# Exploring an antibody interface with an AraC family regulator

The target is an AraC family transcriptional regulator from Niallia taxi, possibly a single domain of it: MARLADKQRNNVAPSNSYIKKALTFIHQHYDCDIQVKDIASILNLHPGYFHRIFKQHIGCTVMEYLSSVRMDKAKMLLSDTDISISDVPDYVGINSTQYFSALFKKHTLETPLLYRRKHQTIRNTIPRDDVIIENSSYNFTPF

The starting antibody Fv, numbered sequentially along each chain: VH: QVQLQQSGTELKKPGASVKISCKATGYTITDDDMEWIKQRPGHGLEWIGEIFPEDGIINYNENFKGKATFTANTSSNTVYMQLSSLTSEDSAVYYCARDYNGEGFDYWGQGTLVTVSA VL: DIVMTQSQKFMSTSVGDRVSVTCKASQNVNNSVAWYQEKPGQSPKTLIYSASKRASGVPDRFTGSASGTDFTLTITNVQSEDLAEYFCQQLSGPTITFGGGTKLEIK

Co-folded model of the target and the binder:
């Protein structure tokens, strides 16, 4: 079993095939604790070789790519859901809220809070965030 | 701008070890891979291996496993190669070089001559 | 390991000529090939990466090309300072390997 699989992997898989599998794995598991060695192991490749061919094809490191995927998912969670900002890091596989906030601001040039306020597609029925709306200005107009 | 400064010439006896340093200036060693290359007179270039200091990922040429050991000190922005159990076959010029996105080596150190003789 | 074969160990040419240094890979290397120039007493210098991309500061008279597993470094309008040894390199396989080198002599 293992020897046959090794022969087939070594003889037929071009580097593009390995990269396709790596990208698929990253997009499916971005919320997990992934290291370069974990992906290399799944591909049955040496981590150093995998690191080099990934950079050749993608133009950045595996961990830089993973961070970009995680930030894209965080943007979607902030704009499209009501998930608490403090919970978003866990949903994208980042265990440090401080690290998440720094990375998010580096990626988007906005804090997570500011990003949500500017880009949220979900509408509250009552304004929040300490904005005081006196009910006397509230209108019962139909749509 | 980017410069790789290697340690100086080494004269060693068979059985000894040597540690060659490669200090980077103009960039941070955690940003790119560092490569090590051996050149014996008249024998061309032989790749020893590579290190990515950010993640501690190391890839040795099989012919140099057990001979070469790579380490890095990020606070001094320096990569090291130790050669153990020296023989006359280890007499060579050794280069460090920075890898450019896995496409080639864009900056080379000046080389370190190691001479092993009884 | 992927073998890079430079079949000509020595070549002679004259100033102003066109010369081609060849390199054959033992298998497909996806054009992950670089070319280096090593002048006497100097460390290697990168000329070409990715088979055909000229490195920064390299004169236009140096051109890299590829056909399948055959790689060529072409030097046009050869100058006296082009006296050097030229190496190809592949970076596609698990082990990076170099060609044996081609020494260019200027008559």

Nothing here has been assayed, and all structures and effects on binding are a model's predictions.

## 1. What if VH loses a ring and VL gains one?

The mutations are F to S at VH position 52, which rests against target H51 and T61, and S to W at VL position 92, whose backbone hydrogen-bonds to target Y49.

The calculation strongly disfavors this variant. VH S52 hydrogen-bonds to target H51 but loses T61, while VL W92 keeps its backbone bond and reaches target H57. VH E54 also ends up near target E64, so both lost packing and charge repulsion may contribute.

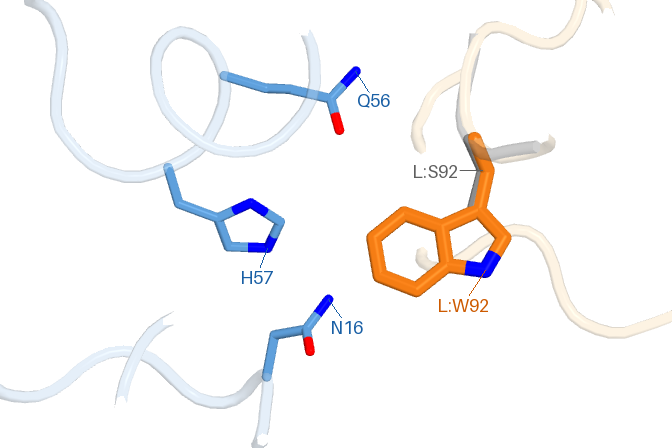
S to W at VL position 92 near target N16, Q56 and H57, with the old binder overlaid on the new pose (old side chain gray, new orange, target blue). These views use one predicted model apiece and draw its polar contacts as dashes; the text counts only contacts that most of the models share.

## 2. Can tyrosine stand in for a salt bridge?

E to Y at VH position 50 replaces the charged partner of target R52. In VL, S to I at position 92 and P to A at position 94 alter residues whose backbones bond to target Y49 and R52, respectively.

Together they are expected to hurt badly. No reliable binding pose emerges, and leaving the target's arginine without its countercharge is one plausible cause.

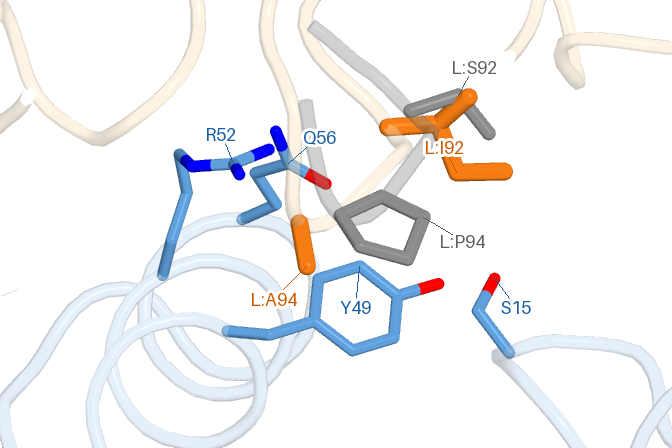
S to I at VL position 92 and P to A at VL position 94, overlaid on the earlier pose near target Y49 and R52.

## 3. How much does a methyl group matter?

I to V at VH position 57 shortens a side chain lying against target V36, P47 and H51. Also in VH, D to L at position 99 and N to E at position 101 change residues that graze target R52, and K55 and Q56, respectively.

The combination is disfavored by the calculation. VH L99 now packs against target R52, but VH V57 retains only target P47, suggesting that valine underfills this patch.

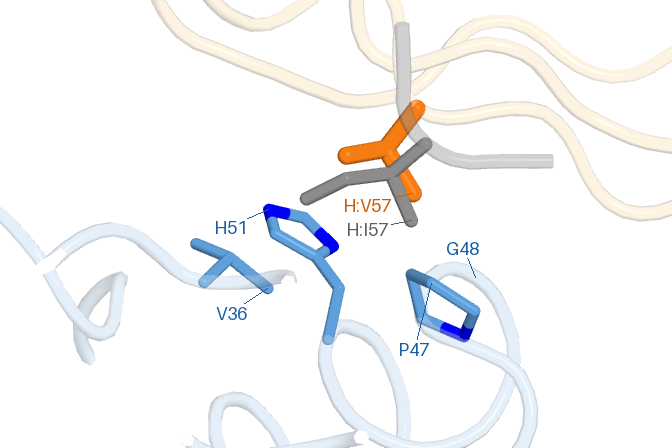
I to V at VH position 57, beside target V36, P47, G48 and H51.

## 4. What do two conservative swaps and a glycine do?

VH takes F to Y at position 52, against target H51 and T61, and D to E at position 55, just within reach of target V36 and M63. VL takes L to G at position 91, whose backbone bonds to target R52 and Q56.

Predicted binding is about unchanged, so the starting design remains the running best. The ring contacts and backbone bonds survive, VH E55 meets target M63, and VH D99 forms a salt bridge with target K55. The contacts do not explain why these gains bring no benefit.

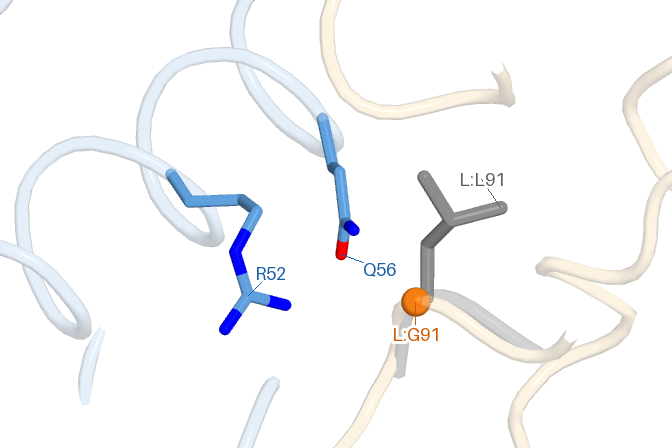
L to G at VL position 91, beside target R52 and Q56.

## 5. What about methionine in place of a loop glycine?

In VL, G to M at position 93 and L to S at position 91 change two residues with backbone bonds to target R52. D to Q at VH position 31 affects a residue with no lasting contact.

A large loss in binding is predicted, and the model cannot place the antibody with confidence. Perhaps the third VL loop needs glycine's flexibility at position 93, though that mutation is not tested alone.

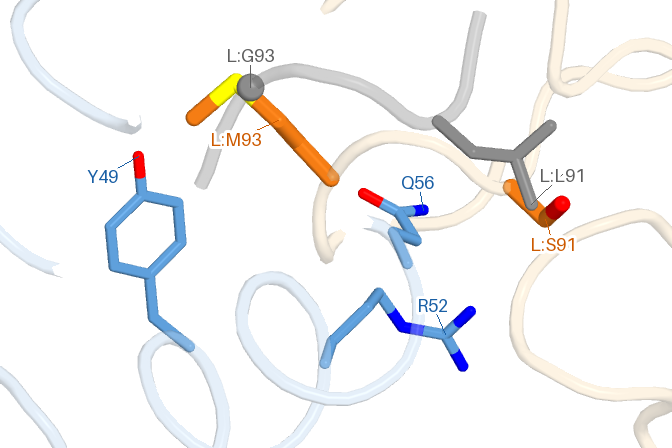
G to M at VL position 93 and L to S at VL position 91, with target Y49, R52 and Q56.

## 6. How do a new tyrosine and arginine fare?

N to Y at VH position 59 enlarges a residue touching target H46 and G48. VL receives I to R at position 96, which leans on target R52, and S to A at position 32, which brushes target Q56.

The calculation comes down heavily against them and finds no convincing complex. Arginine beside arginine probably repels, and the tyrosine may crowd the target.

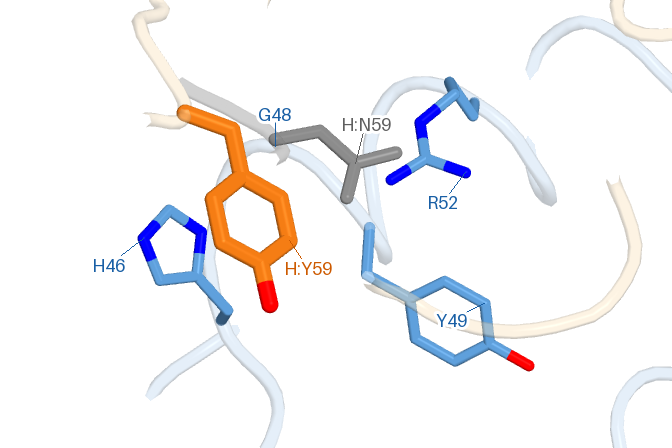
N to Y at VH position 59, with target H46, G48, Y49 and R52.

## 7. What if the packing around target H51 is reshaped?

VH gets F to W at position 52 and I to T at position 57, both in contact with target H51. VL gets S to G at position 92, which bonds through its backbone to target Y49.

This set is expected to hurt. The backbone bond persists, but VH W52 loses target T61, and VH T57 loses target V36 and H51. As with valine, a shorter residue at VH position 57 seems to cover too little surface.

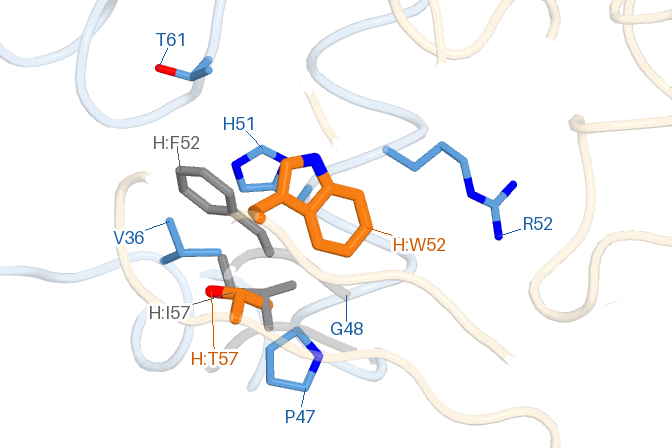
I to T at VH position 57 and F to W at VH position 52, near target V36, P47, H51 and T61.

## 8. What does a charge reversal at the interface do?

E to R at VH position 50 flips the charge paired with target R52. It comes with L to W at VL position 91, whose backbone holds target R52 and Q56.

The pair is strongly disfavored by the calculation, with no dependable pose. Repulsion from the target's arginine is a likely cause, possibly compounded by tryptophan's bulk.

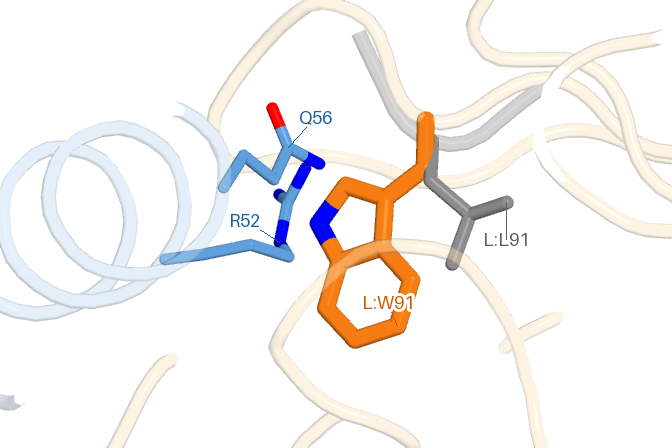
L to W at VL position 91, overlaid on the earlier pose beside target R52 and Q56.

## 9. Do tyrosines suit the rim?

N to Y at VH position 101 and N to Y at VL position 30 replace residues that skim the target, the first at K55 and Q56, the second at S15. I to E at VH position 58 alters a residue whose backbone bonds to target H46.

The mutations are expected to hurt considerably. The model settles on no clear arrangement, leaving no contacts to explain why. The starting design is still the running best.

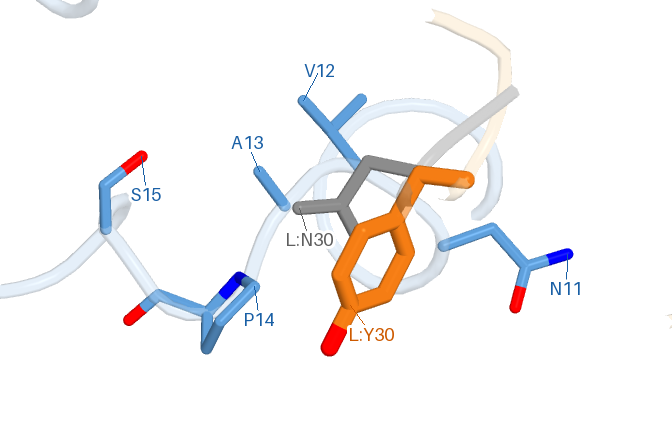
N to Y at VL position 30, near target N11 through S15.

## 10. What comes of a lysine and two smaller residues?

E to K at VH position 54 changes a residue with no stable contact. In VL, N to G at position 30 removes a side chain grazing target S15, and L to A at position 91 trims the residue bonded to target R52 and Q56.

The calculation favors this variant, and all three mutations enter the running best. VL A91 keeps its backbone bonds, VL G30 brushes target N11 through A13, and VH K54 still has no steady partner. The salt bridge from VH D99 to target K55 appears, as in variant 4, hinting that a very small residue at VL position 91 lets it form.

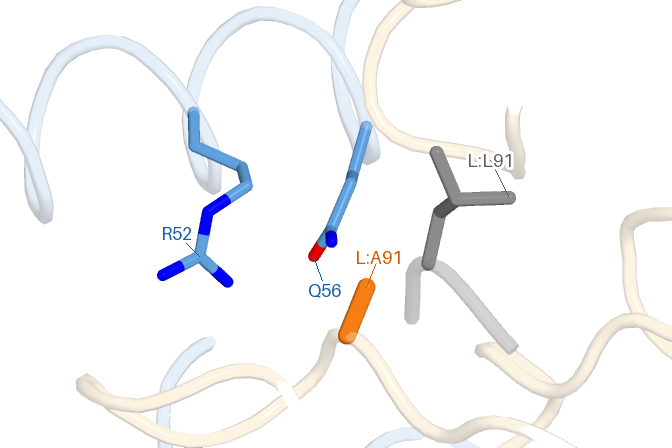
L to A at VL position 91, beside target R52 and Q56.

## 11. What if those two VL residues grow again?

G to N at VL position 30 restores the original residue where glycine skims target N11 through A13. A to Q at VL position 91 lengthens the residue holding target R52 and Q56.

Relative to the new running best, this is expected to hurt. VL Q91 preserves the backbone bonds, but VH D99 loses its salt bridge to target K55. That fits a preference for small size at VL position 91, although position 30 may also matter.

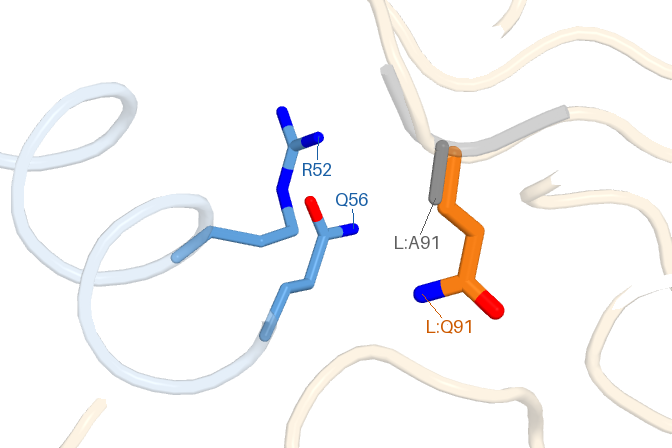
A to Q at VL position 91, beside target R52 and Q56.

## 12. How do two arginines and a proline fit?

I to R at VH position 57 puts a charge against target V36 and H51. VL takes N to R at position 28, which bonds to the backbone of target V12, and A to P at position 91, the partner of target R52 and Q56.

The calculation disfavors the variant by a wide margin and offers no trustworthy pose. Arginine may suit the nonpolar contact poorly, and proline could distort the loop's bonding backbone.

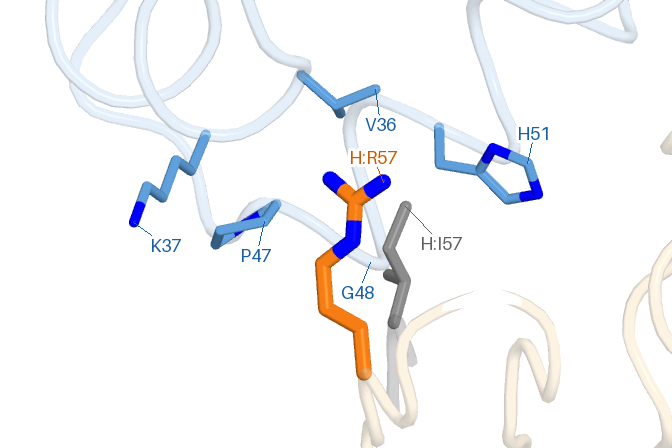
I to R at VH position 57, overlaid on the earlier pose near target V36, K37, P47 and H51.

## 13. What if one acid lengthens and another becomes histidine?

In VH, D to E at position 55 extends a residue barely reaching target V36 and M63, and E to H at position 103 replaces one just touching target Q56.

The pair is expected to help and joins the running best. VH E55 packs against target M63, while VH H103 lies against target Q56 and hydrogen-bonds to its backbone. Both appear to firm up marginal contacts, though VH E55 also occurs in the neutral variant 4.

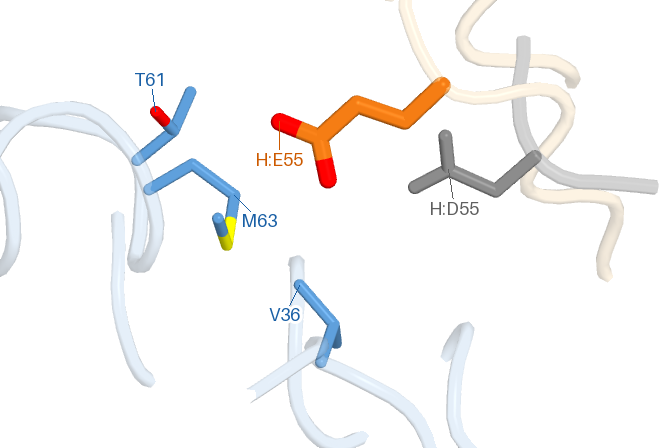
D to E at VH position 55, with target V36, T61 and M63.

## 14. How does tyrosine at VH position 52 do in new company?

F to Y at VH position 52 returns, against target H51 and T61. With it come D to H at VH position 32 and G to A at VH position 104, neither in steady contact with the target.

This variant is favored by the calculation and becomes the running best. The contacts do not show why: tyrosine has the same partners, the other two gain none, and VH H103 loses its hydrogen bond. An indirect effect on loop shape or charge is possible.

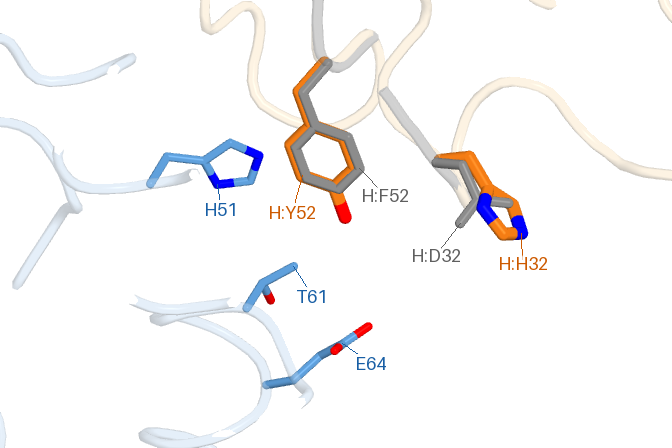
F to Y at VH position 52 and D to H at VH position 32, with target H51, T61 and E64.

## 15. What happens when three side chains shrink?

The mutations are I to V at VH position 58, now only grazing target H46; S to G at VL position 32, lightly touching target Q56; and I to A at VL position 96, packed against target R52.

The trimming is expected to hurt. VH V58 stays peripheral, VL G32 loses contact, and VL A96 scarcely reaches target R52. Lost support for that arginine seems the likeliest cost.

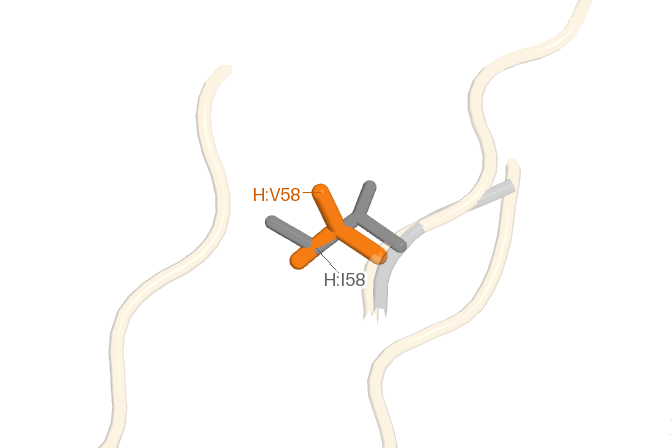
I to V at VH position 58, with no target residue near enough to draw.

## 16. What do a proline and two glutamines bring?

D to P at VH position 33 replaces a residue that bonds to target H51 and now pairs with target K55. Y to Q at VH position 52 changes the ring against target H51 and T61, and E to Q at VH position 55 changes the contact with target M63.

Predicted binding suffers greatly, and the pose becomes uncertain. Losing both a salt bridge and aromatic packing could account for it.

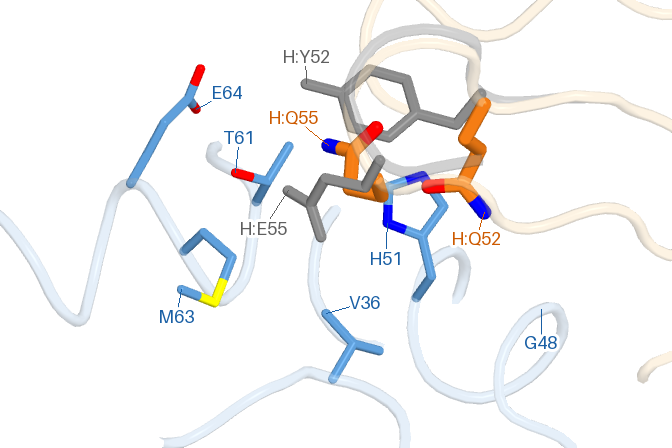
E to Q at VH position 55 and Y to Q at VH position 52, overlaid on the earlier pose near target H51, T61 and M63.

## 17. Can an amide take an acid's place?

D to N at VH position 33 neutralizes that same partner of target H51 and K55. VL adds N to G at position 28, now skimming target A13, and S to N at position 92, whose backbone bonds to target Y49.

The calculation disfavors the variant. VH N33 keeps the hydrogen bond, but target K55 loses its salt bridges to both VH positions 33 and 99. New hydrogen bonds, from VL N92 to target S15 and from VL V29 and G30 to target N11, apparently cannot compensate.

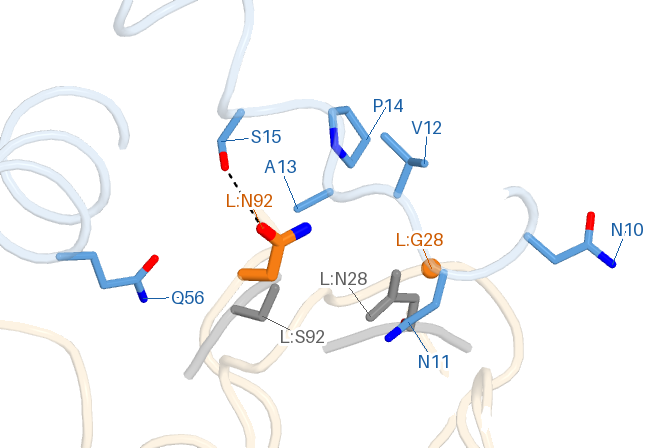
S to N at VL position 92 and N to G at VL position 28, with target N10 through S15 and Q56.

## What does this target want from a binder?

The best design overall is variant 14, which also carries the mutations of variants 10 and 13 and is strongly favored by the calculation over the start.

Its sequence: VH: QVQLQQSGTELKKPGASVKISCKATGYTITDHDMEWIKQRPGHGLEWIGEIYPKEGIINYNENFKGKATFTANTSSNTVYMQLSSLTSEDSAVYYCARDYNGHAFDYWGQGTLVTVSA VL: DIVMTQSQKFMSTSVGDRVSVTCKASQNVGNSVAWYQEKPGQSPKTLIYSASKRASGVPDRFTGSASGTDFTLTITNVQSEDLAEYFCQQASGPTITFGGGTKLEIK

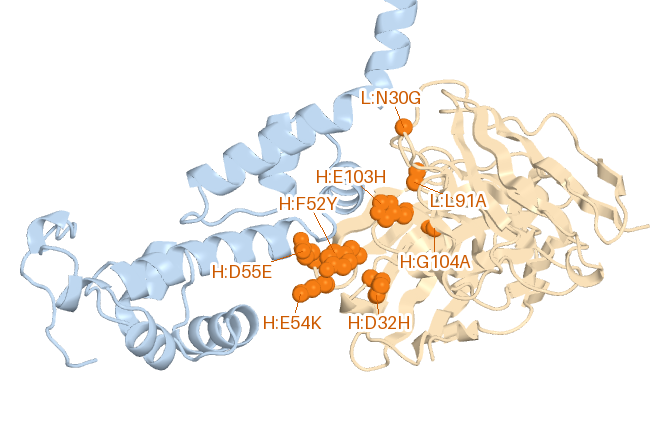
The final complex, with the target pale blue, the binder pale orange and side chains that differ from the start as orange spheres.

The predictions favor acids facing the target's positive charges: VH E50 for target R52, and VH D33 and D99 for target K55. Around target H51, they favor phenylalanine or tyrosine at VH position 52 and isoleucine at VH position 57. VH N59, E55 and H103 extend the packing to target H46, M63 and Q56, respectively.

VL positions 91 to 94 hold target Y49, R52 and Q56 mainly through backbone hydrogen bonds, so loop shape probably matters most there. The favored arrangement has a small alanine at VL position 91, keeps VL G93 and P94, and supports target R52 with the hydrophobic VL I96.

Because the mutations come in groups, individual effects remain inferences. Still, the predictions argue against placing positive charge beside target R52, removing the salt-bridging acids, shortening VH I57 or VL I96, and adding bulk to the third VL loop.